User: I want to understand what makes a nanobody better against one target, starting from these two sequences. The target is thymidylate synthase from Erythrobacteraceae, possibly a single domain of it: MDSETVIARNEDIVAREVGGETVLLDLQGGTYYGLNEVGGRIWAMLETDSHSIAAICDVLETEFDAARGELEADVKALTADLKENGLVSLTG
The starting nanobody, 113 residues long: DVQLQASGGGSVQAGGSLRLSCVASQNILDFRYMGWYRQVPGSQRERVALIKKHMTVLAGSVEGRFTISRDNAKNSIYLQMNNLKPEDSAVYYCRALATGSYWGQGTQVTVSS

Co-folded model of the target and the binder:
């Protein structure tokens, strides 16, 4: 997985914002997932379009006070977790 | 070698609450994740909750009733269990994943009707 990897939401994932967190329900498996502020922002970006890791990091760099290298590591780690749990698909 | 000490189990009436704690012998930020599993005799351990840097995972059977959290300064994770049901009775194990998988000794939770 590298910065050119493209991320898209899988189908049948319902999301709600609760108290500044994003809660996801996978309708297929019935498992619930909580995302913090950063994770919720990434999820929101995927609502209508797929995005590369680089494109996601470009946006987060303007919205959060963190070094680009830290953002890339965090986005890659979260993307791996989302894919492992069947919440997103990766291409590229 | 990683040591995990789980505590906080006990006996409660249905509808009651318990808070489980798990203390790690090293900085918990070094783990890929930590979590709670539970086991009833004769069954496989089942995943209850996981916690990662930006994401938590909850089994559907405990959603709305259990909350997983962590305190990095204390190298600890917690499982707040509310509105307990007899079906929640089990031995609860803390787990940490790094290059290998590490398990705590377990703490018994017993919920009487």
């Amino acid at each position: 997985m590298d910065s050119e990897t493209v991320i898209a939401r899988n189908e049948d994932i319902v999301a709600r914002e609760v108290g500044g967190e994003t809660v996801l329900l996978d309708l297929q498996g019935g498992t619930y997932y909580g995302l913090n502020e950063v994770g919720g922002r990434i999820w929101a970006m995927l609502e209508t379009d797929s995005h590369s890791i680089a494109a996601i990091c470009d946006v987060l760099e303007t919205e959060f006070d963190a070094a680009r290298g830290e953002l890339e590591a965090d986005v890659k780690a979260l993307t791996a977790d989302l894919k492992e749990n069947g919440l997103v698909s990766l291409t590229g | 070698d990683v040591q995990l000490q789980a505590s906080g189990g006990g006996s409660v009436q249905a509808g009651g609450s318990l808070r489980l704690s798990c203390v790690a012998s090293q900085n918990i930020l070094d783990f890929r994740y930590m979590g709670w599993y539970r086991q009833v005799p004769g069954s496989q351990r089942e995943r209850v909750a996981l916690i990662k840097k930006h994401m938590t995972v909850l089994a559907g059977s405990v959603e709305g009733r259990f909350t997983i959290s962590r305190d990095n300064a204390k190298n600890s994770i917690y499982l707040q269990m509310n509105n307990l049901k007899p079906e929640d009775s089990a031995v609860y194990y803390c787990r940490a994943l790094a290059t290998g998988s590490y398990w705590g000794q377990g703490t018994q939770v017993t919920v009487s009707s």
How does the starting design sit on the target?

Reply: It sits mainly through CDR2, which runs alongside a target strand. Backbone hydrogen bonds link binder His54, Thr56 and Leu58 to target Asn36, Gly34 and Tyr32, and the Thr56 side chain also hydrogen-bonds to the backbone of target Gly34. Val57 packs on target Tyr33, and Met55 on target Leu35 and Asp81. Two lysines face acidic residues on the target's helices: Lys52 forms a salt bridge with target Asp81, and Lys53 with target Asp74. His54 also reaches Asn36, Val38, Asp74 and Leu78 of the target, while framework Glu63 packs on target Tyr32. Residue numbers simply count along each chain, so they are not a standard antibody numbering. The structures and the binding outcomes are all calculated; none has been measured.

User: Trial 1 is Val57→Ile, in CDR2. Valine packs on target Tyr33, and isoleucine is the same kind of side chain with one more carbon. What happens?

Reply: Predicted affinity is higher, so Ile57 is carried into the parent sequence. Isoleucine still packs on target Tyr33. Nearby, binder Met55 now packs on that tyrosine too, and Lys53 gains a salt bridge with target Glu70. The likely reason is that the larger hydrophobic side chain covers the aromatic ring better.

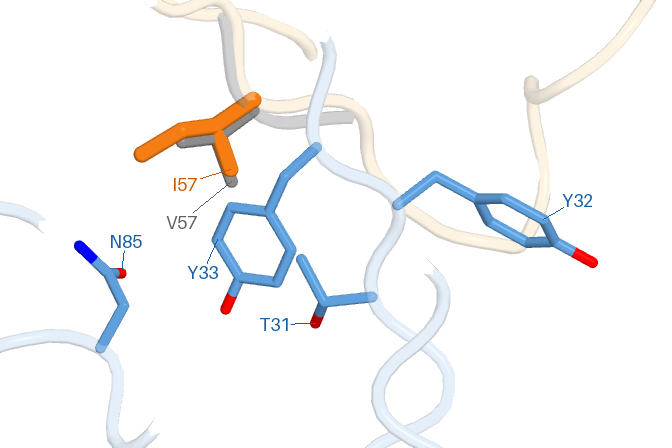
Trial 1, Val57→Ile, near target Thr31, Tyr32, Tyr33 and Asn85; the old side chain is gray, the new one orange and the target's residues blue. In every panel, a dashed line is a polar contact in that particular model; the text follows the consensus of the predictions, so the two can differ.

User: Trial 2 stays at that position with Ile57→Asn. The isoleucine packs on target Tyr33. Could a polar side chain do the job instead?

Reply: Predicted affinity is far lower, and the parent sequence keeps Ile57. With asparagine, the model no longer settles on a trustworthy placement of the binder, so there are no new contacts to interpret. A plausible reason is that a polar amide gives up the hydrophobic packing that isoleucine offers the tyrosine.

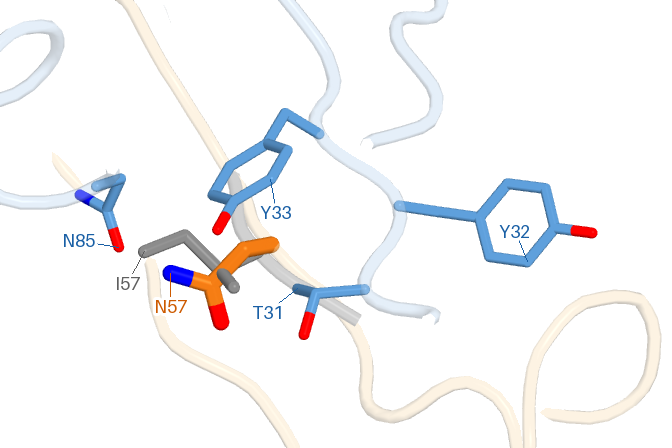
Trial 2, Ile57→Asn, near target Thr31, Tyr32, Tyr33 and Asn85.

User: Trial 3 moves to CDR3 with Ala98→Leu. What does Ala98 touch, and does a bigger hydrophobic side chain find something to hold?

Reply: Ala98 has no lasting contact with the target. Predicted affinity is essentially unchanged, so the parent sequence stays as it is. Leu98 finds no stable partner on the target either, which fits the flat result: added bulk probably counts for little where it meets nothing.

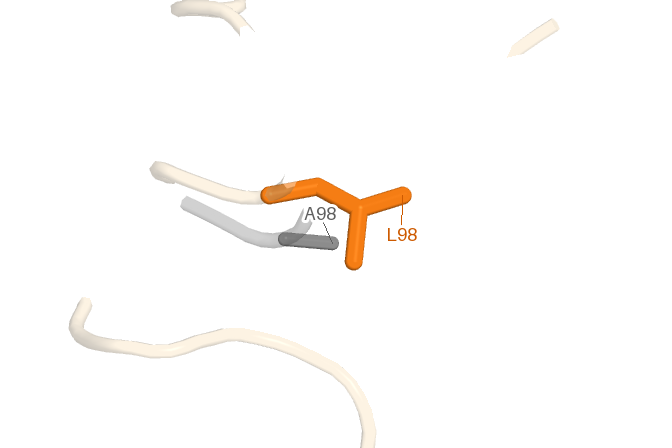
Trial 3, Ala98→Leu, with no target residue close enough to be drawn.

User: Trial 4 is next door, Thr99→Gly. That removes the whole side chain from another CDR3 residue with no stable target contact. Does it matter?

Reply: Predicted affinity is level with the parent sequence, which keeps Thr99. Gly99 makes no steady contact of its own. Binder His54, over in CDR2, is now seen packing on target Leu78, but that brings no predicted gain. The threonine side chain seems dispensable here, presumably because it wasn't holding the target.

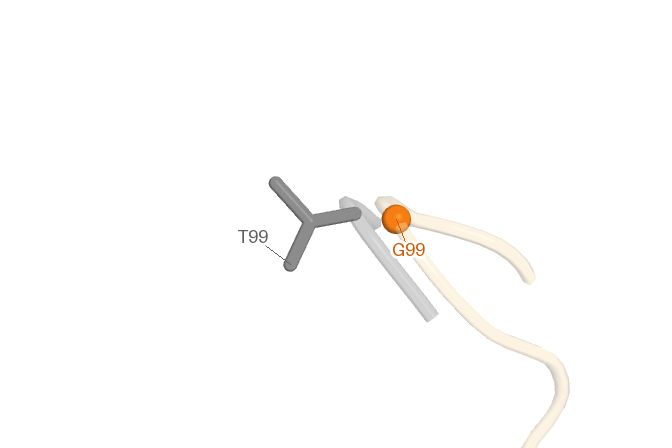
Trial 4, Thr99→Gly, with no target residue close enough to be drawn.

User: Trial 5 returns to CDR2 with His54→Phe. The histidine does a lot: it pairs with target Asn36 through its backbone, hydrogen-bonds to Asn36 and Asp74, and packs on Asn36, Val38 and Asp74. What if it becomes a purely hydrophobic ring?

Reply: Predicted affinity barely moves, and His54 stays in the parent sequence. Phe54 keeps the backbone pairing with target Asn36 and packs on Asn36, Asp74 and Leu78, but the side-chain hydrogen bonds are gone. Around it, Lys52 gains a salt bridge with target Glu84, while Lys53 loses its contacts with Asn36, Glu70 and Asp74. One reading is that hydrophobic packing makes up for the lost polar contacts.

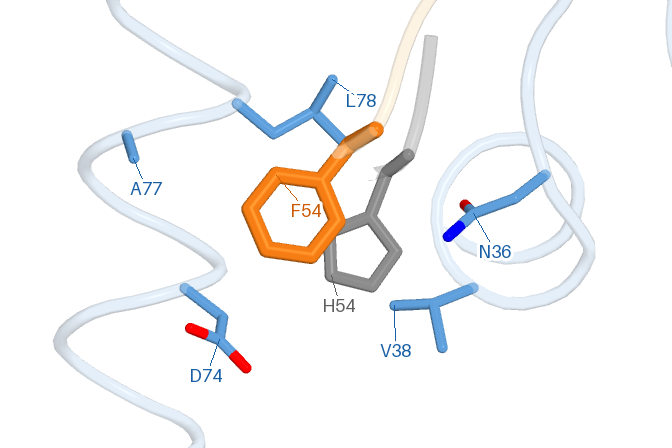
Trial 5, His54→Phe, near target Asn36, Val38, Asp74, Ala77 and Leu78.

User: Trial 6 is Leu58→Ile. Leu58 pairs with target Tyr32 through its backbone. Does the shape of the side chain count here, where only the branching moves?

Reply: Predicted affinity is about the same, so the parent sequence keeps Leu58. Ile58 makes the same backbone hydrogen bond with target Tyr32 and adds nothing else. Since the listed contact runs through the backbone, it makes sense that swapping one hydrophobic side chain for another has little effect.

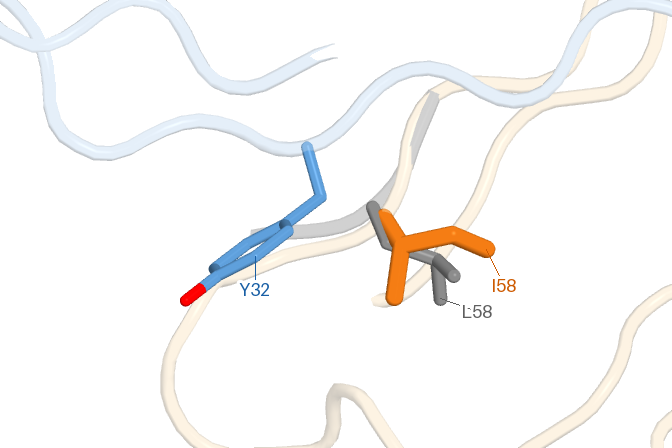
Trial 6, Leu58→Ile, near target Tyr32.

User: Trial 7 is Lys52→His. The lysine packs on target Asp81 and forms a salt bridge with it. Is it wise to trade a long, charged side chain for a shorter ring?

Reply: Predicted affinity is higher, and His52 joins Ile57 in the parent sequence. The histidine still packs on target Asp81 and now hydrogen-bonds to it. Binder Arg47 also gains a hydrogen bond to target Asn85, although the Thr56 side chain loses its bond to the backbone of Gly34. A cautious inference is that a hydrogen bond from a shorter side chain can serve Asp81 at least as well as a full positive charge.

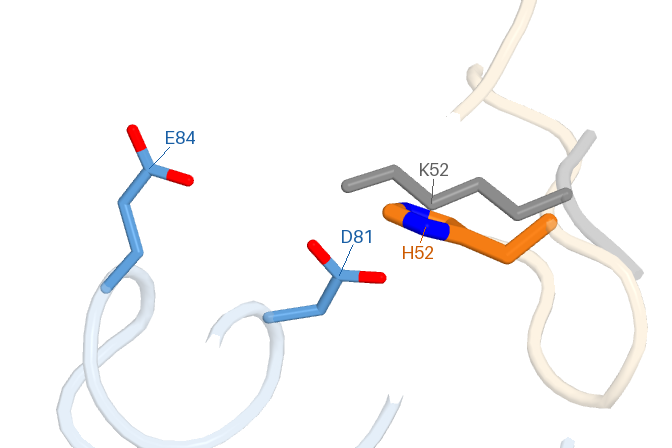
Trial 7, Lys52→His, near target Asp81 and Glu84.

User: Trial 8 is Met55→Phe. The methionine packs on target Tyr33, Leu35, Leu78 and Asp81. Is there room for an aromatic ring, and would it pay?

Reply: There is room, yet predicted affinity is much the same, and Met55 stays in the parent sequence. Phe55 keeps all four contacts and also packs on target Leu82, Asn85 and Leu87. Binder Tyr33 gains a hydrogen bond to target Asp81, and the Thr56 side chain regains its bond to Gly34. Against that, Arg47 loses Asn85, and Lys53 loses its backbone bond to Asn36 and its salt bridge with Glu70. The wider packing may simply be offset by those losses.

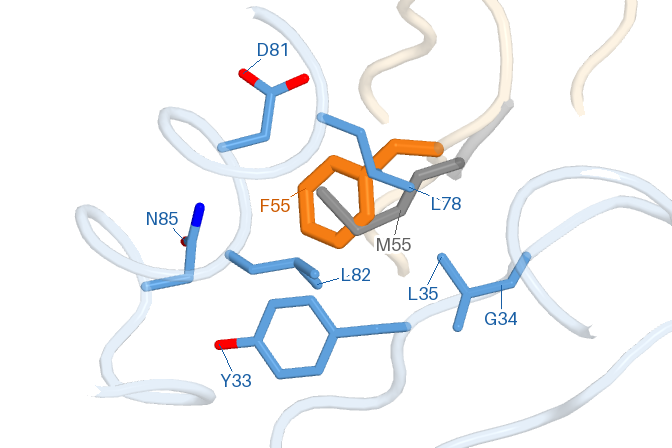
Trial 8, Met55→Phe, near target Tyr33, Gly34, Leu35, Leu78, Asp81, Leu82 and Asn85.

User: Trial 9 is Thr56→Ser. Thr56 pairs with target Gly34 through its backbone. Serine keeps the hydroxyl and drops only a methyl group. Is that a safe change?

Reply: Predicted affinity is lower, so Thr56 is retained. Ser56 still makes the backbone pairing with Gly34, so the contacts themselves don't show what was lost. The missing methyl group is the obvious suspect, but that is only an inference.

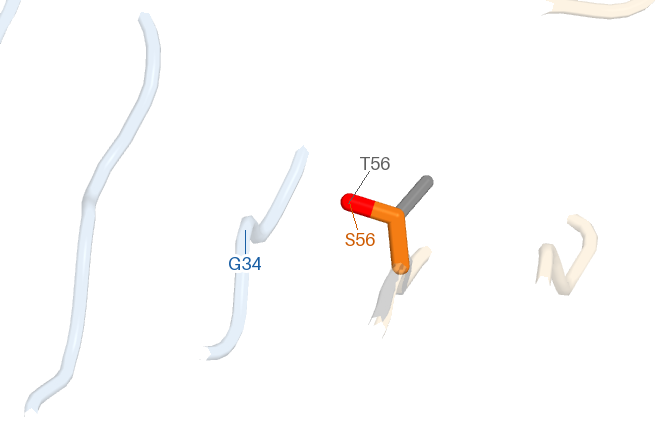
Trial 9, Thr56→Ser, near target Gly34.

User: Trial 10 goes back to position 57 with Ile57→Leu. Isoleucine packs on target Tyr33, and leucine has the same number of carbons, arranged differently. Is hydrophobicity enough?

Reply: Not by this prediction: affinity comes out lower, and Ile57 remains in the parent sequence. Leu57 packs on target Tyr33 and on Thr31 as well, so it touches more of the target without any benefit. With size and hydrophobicity matched, the difference probably lies in the side chain's shape, since isoleucine branches closer to the backbone.

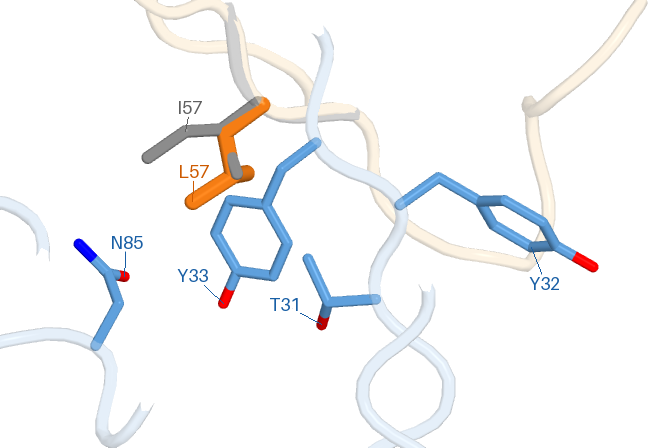
Trial 10, Ile57→Leu, near target Thr31, Tyr32, Tyr33 and Asn85.

User: Trial 11 is Ser101→Asp, in CDR3. Ser101 has no stable contact with the target. What does a negative charge do there?

Reply: Predicted affinity is higher, and Asp101 enters the parent sequence alongside Ile57 and His52. However, Asp101 makes no steady contact with the target either, and no other contact changes. The interface doesn't explain this gain, so it's best kept as an observation without a mechanism.

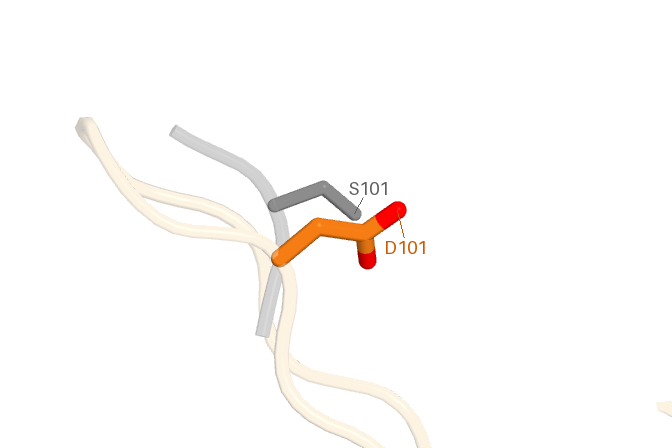
Trial 11, Ser101→Asp, with no target residue close enough to be drawn.

User: Trial 12 is Thr56→Ala. The threonine's listed contact is its backbone pairing with target Gly34, which alanine could also make. Is the side chain needed?

Reply: It appears so: predicted affinity is far lower, and Thr56 stays. Ala56 does keep the backbone pairing. Leu58 even starts packing on target Tyr32, and the backbone of binder Gly64 hydrogen-bonds to that same residue, but neither rescues the prediction. Alanine has no hydroxyl, and losing that polar group is the likeliest cost.

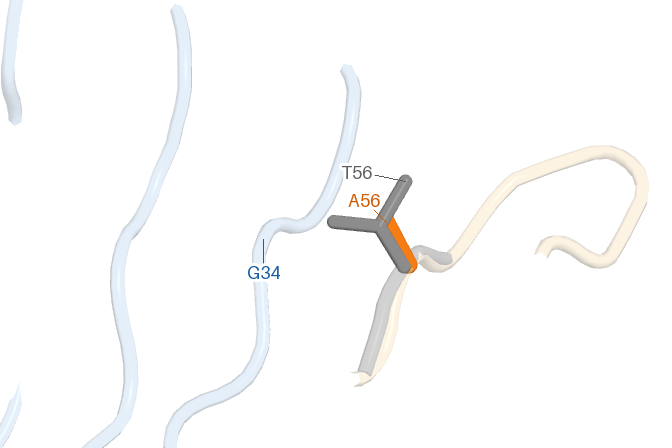
Trial 12, Thr56→Ala, near target Gly34.

User: Trial 13 is Leu58→Phe. Leu58 pairs with target Tyr32 through its backbone. Would an aromatic side chain add something against that tyrosine?

Reply: It adds a contact, but predicted affinity stays about where it was, and the parent sequence keeps Leu58. Phe58 retains the backbone pairing and packs on target Tyr32 too. That extra packing seems to be worth little in the prediction, perhaps because the backbone bond is the main contribution at this position.

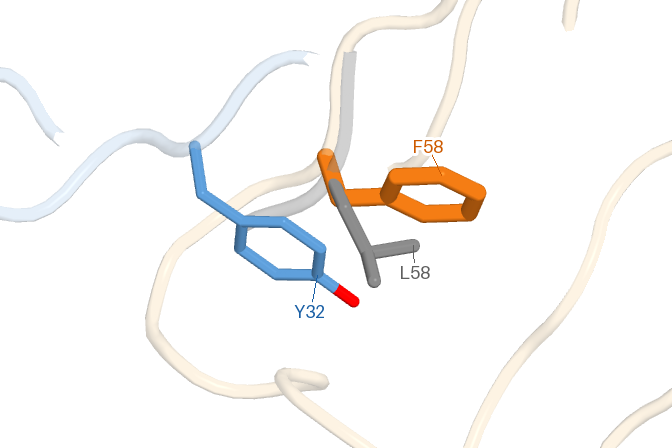
Trial 13, Leu58→Phe, near target Tyr32.

User: Trial 14 is His52→Asn. In the current parent sequence, His52 packs on target Asp81. Asparagine is smaller, polar and uncharged. How does it compare?

Reply: Predicted affinity is higher, so Asn52 replaces His52 and joins Ile57 and Asp101. Asn52 hydrogen-bonds to target Asp81. Elsewhere, binder Tyr33 gains a hydrogen bond to target Asn85, His54 packs on Ala77, and Gly60 pairs with Gly30 through the backbone. In exchange, Lys53 loses its salt bridge with Glu70 and its packing on Asp74, and His54 loses a hydrogen bond to Asn36. A compact polar group probably suits Asp81 well, though the shifts around it may contribute.

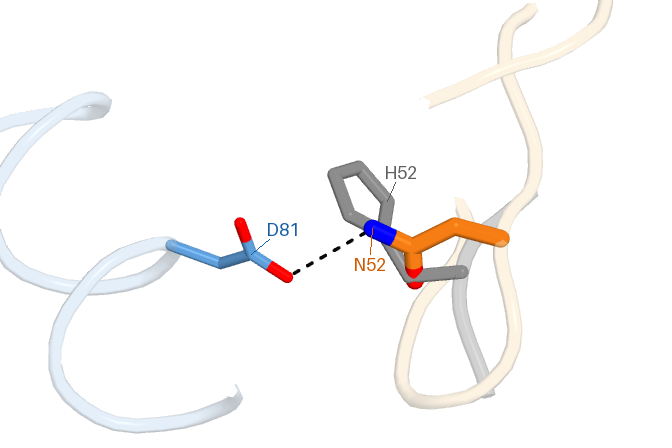
Trial 14, His52→Asn, near target Asp81.

User: Trial 15 repeats Ile57→Leu, now with Asn52 and Asp101 present. Isoleucine still packs on target Tyr33. Does the new background change the answer?

Reply: No. Predicted affinity is again lower, and Ile57 stays. Leu57 packs on target Tyr33, just as isoleucine does, so the contact list alone doesn't separate them. A preference for isoleucine's shape remains the simplest inference, and it now holds in two backgrounds.

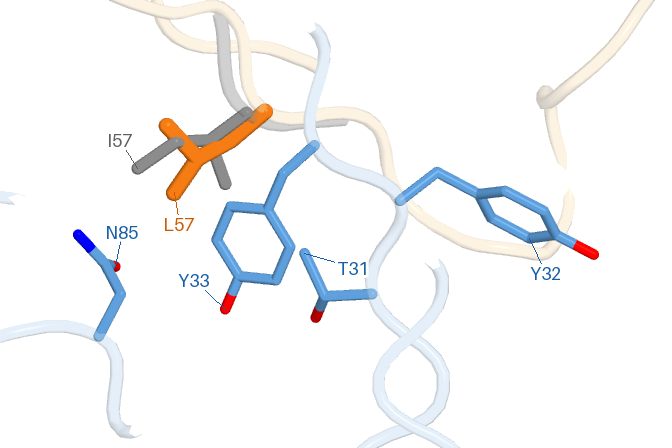
Trial 15, Ile57→Leu in the newer parent sequence, near target Thr31, Tyr32, Tyr33 and Asn85.

User: Trial 16 moves to CDR1 with Tyr33→Phe in the binder. That tyrosine hydrogen-bonds to target Asn85, and phenylalanine keeps the ring but has no hydroxyl. How much is the bond worth?

Reply: Very little, it seems: predicted affinity is about the same, and the parent sequence keeps its Tyr33. Phe33 loses the bond to Asn85 and makes only a marginal contact with target Asp81. The hydroxyl is apparently not essential here.

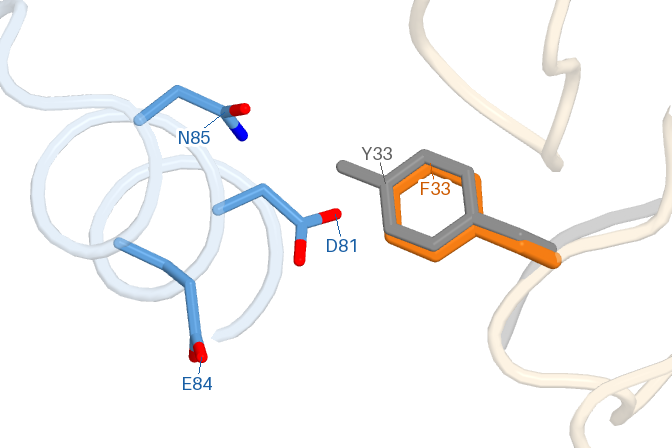
Trial 16, binder Tyr33→Phe, near target Asp81, Glu84 and Asn85.

User: Trial 17 puts an acid at the same place, Tyr33→Glu in the binder. The tyrosine's contact is again the hydrogen bond to target Asn85. Could glutamate replace it?

Reply: Predicted affinity is lower, and Tyr33 is kept. Glu33 holds no steady contact with the target, and the Thr56 side chain also loses its hydrogen bond to the backbone of Gly34. Target Asp81 and Glu84 lie close by, so repulsion between like charges is a reasonable explanation.

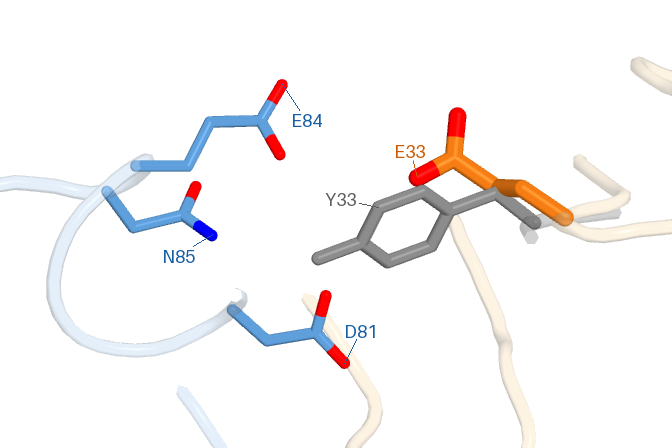
Trial 17, binder Tyr33→Glu, near target Asp81, Glu84 and Asn85.

User: Trial 18 is Arg32→Tyr, also in CDR1. The arginine forms a salt bridge with target Glu84. Can an aromatic residue take over?

Reply: Predicted affinity is far lower, so Arg32 stays in the parent sequence. Tyr32 in the binder makes no steady contact with the target. Tyrosine has no positive charge to offer Glu84, and the lost salt bridge is the likely reason.

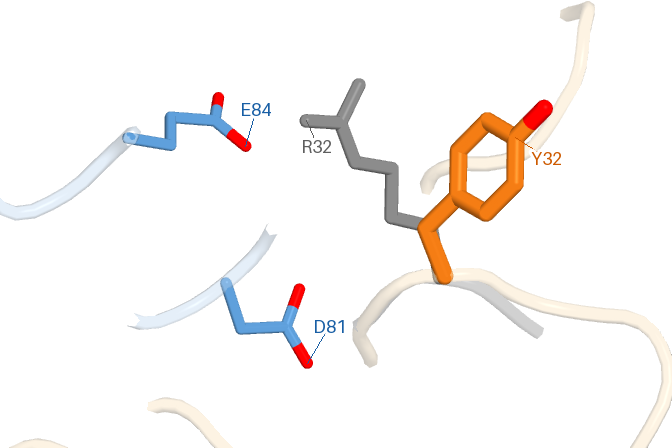
Trial 18, Arg32→Tyr, near target Asp81 and Glu84.

User: That was the last trial. Which sequence is the overall best, and how does it compare with the start?

Reply: The best is the parent sequence as it stood after trial 14, with Val57→Ile/Lys52→Asn/Ser101→Asp relative to the start. Its predicted affinity is far higher than the starting design's, and its modelled interface is confident, though whether it really binds is unknown. The full sequence: DVQLQASGGGSVQAGGSLRLSCVASQNILDFRYMGWYRQVPGSQRERVALINKHMTILAGSVEGRFTISRDNAKNSIYLQMNNLKPEDSAVYYCRALATGDYWGQGTQVTVSS

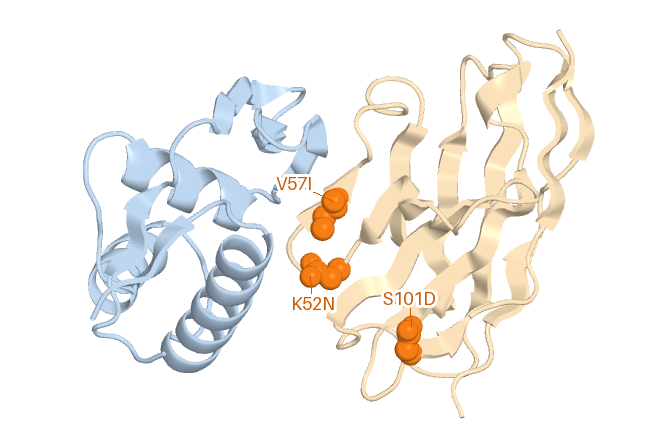
The whole final complex, with the target in pale blue, the binder in pale orange and the side chains that differ from the start as orange spheres.

User: So what does this target want from a binder?

Reply: The predictions favor a CDR2 that runs along the target's strand from Gly30 to Asn36, with side chains chosen to suit each spot. Position 57 wants a hydrophobic side chain against target Tyr33, and isoleucine is preferred over valine and leucine; polar asparagine is the one to avoid. Position 56 wants threonine. Serine costs some predicted affinity and alanine much more, even though both keep the backbone pairing with Gly34.

Facing the acidic helix, position 52 does best with a small polar side chain near target Asp81: asparagine ranks above histidine, and histidine above lysine. So a positive charge isn't automatically the best answer to an acid. Position 32 is different, because arginine's salt bridge with Glu84 looks important and tyrosine is a poor substitute. At position 33, tyrosine and phenylalanine are equally acceptable, but a negative charge is best avoided.

Other positions are more forgiving. His54 and Met55 each tolerate phenylalanine, and position 58 accepts leucine, isoleucine or phenylalanine, so extra packing there doesn't guarantee a gain. Lys53 faces target Asp74 in the final model, but it was never varied, so its importance is untested.

In CDR3, changes at 98 and 99 make little difference. Aspartate at 101 is favored, but for no reason the contacts reveal, so it shouldn't be turned into a general rule about charge.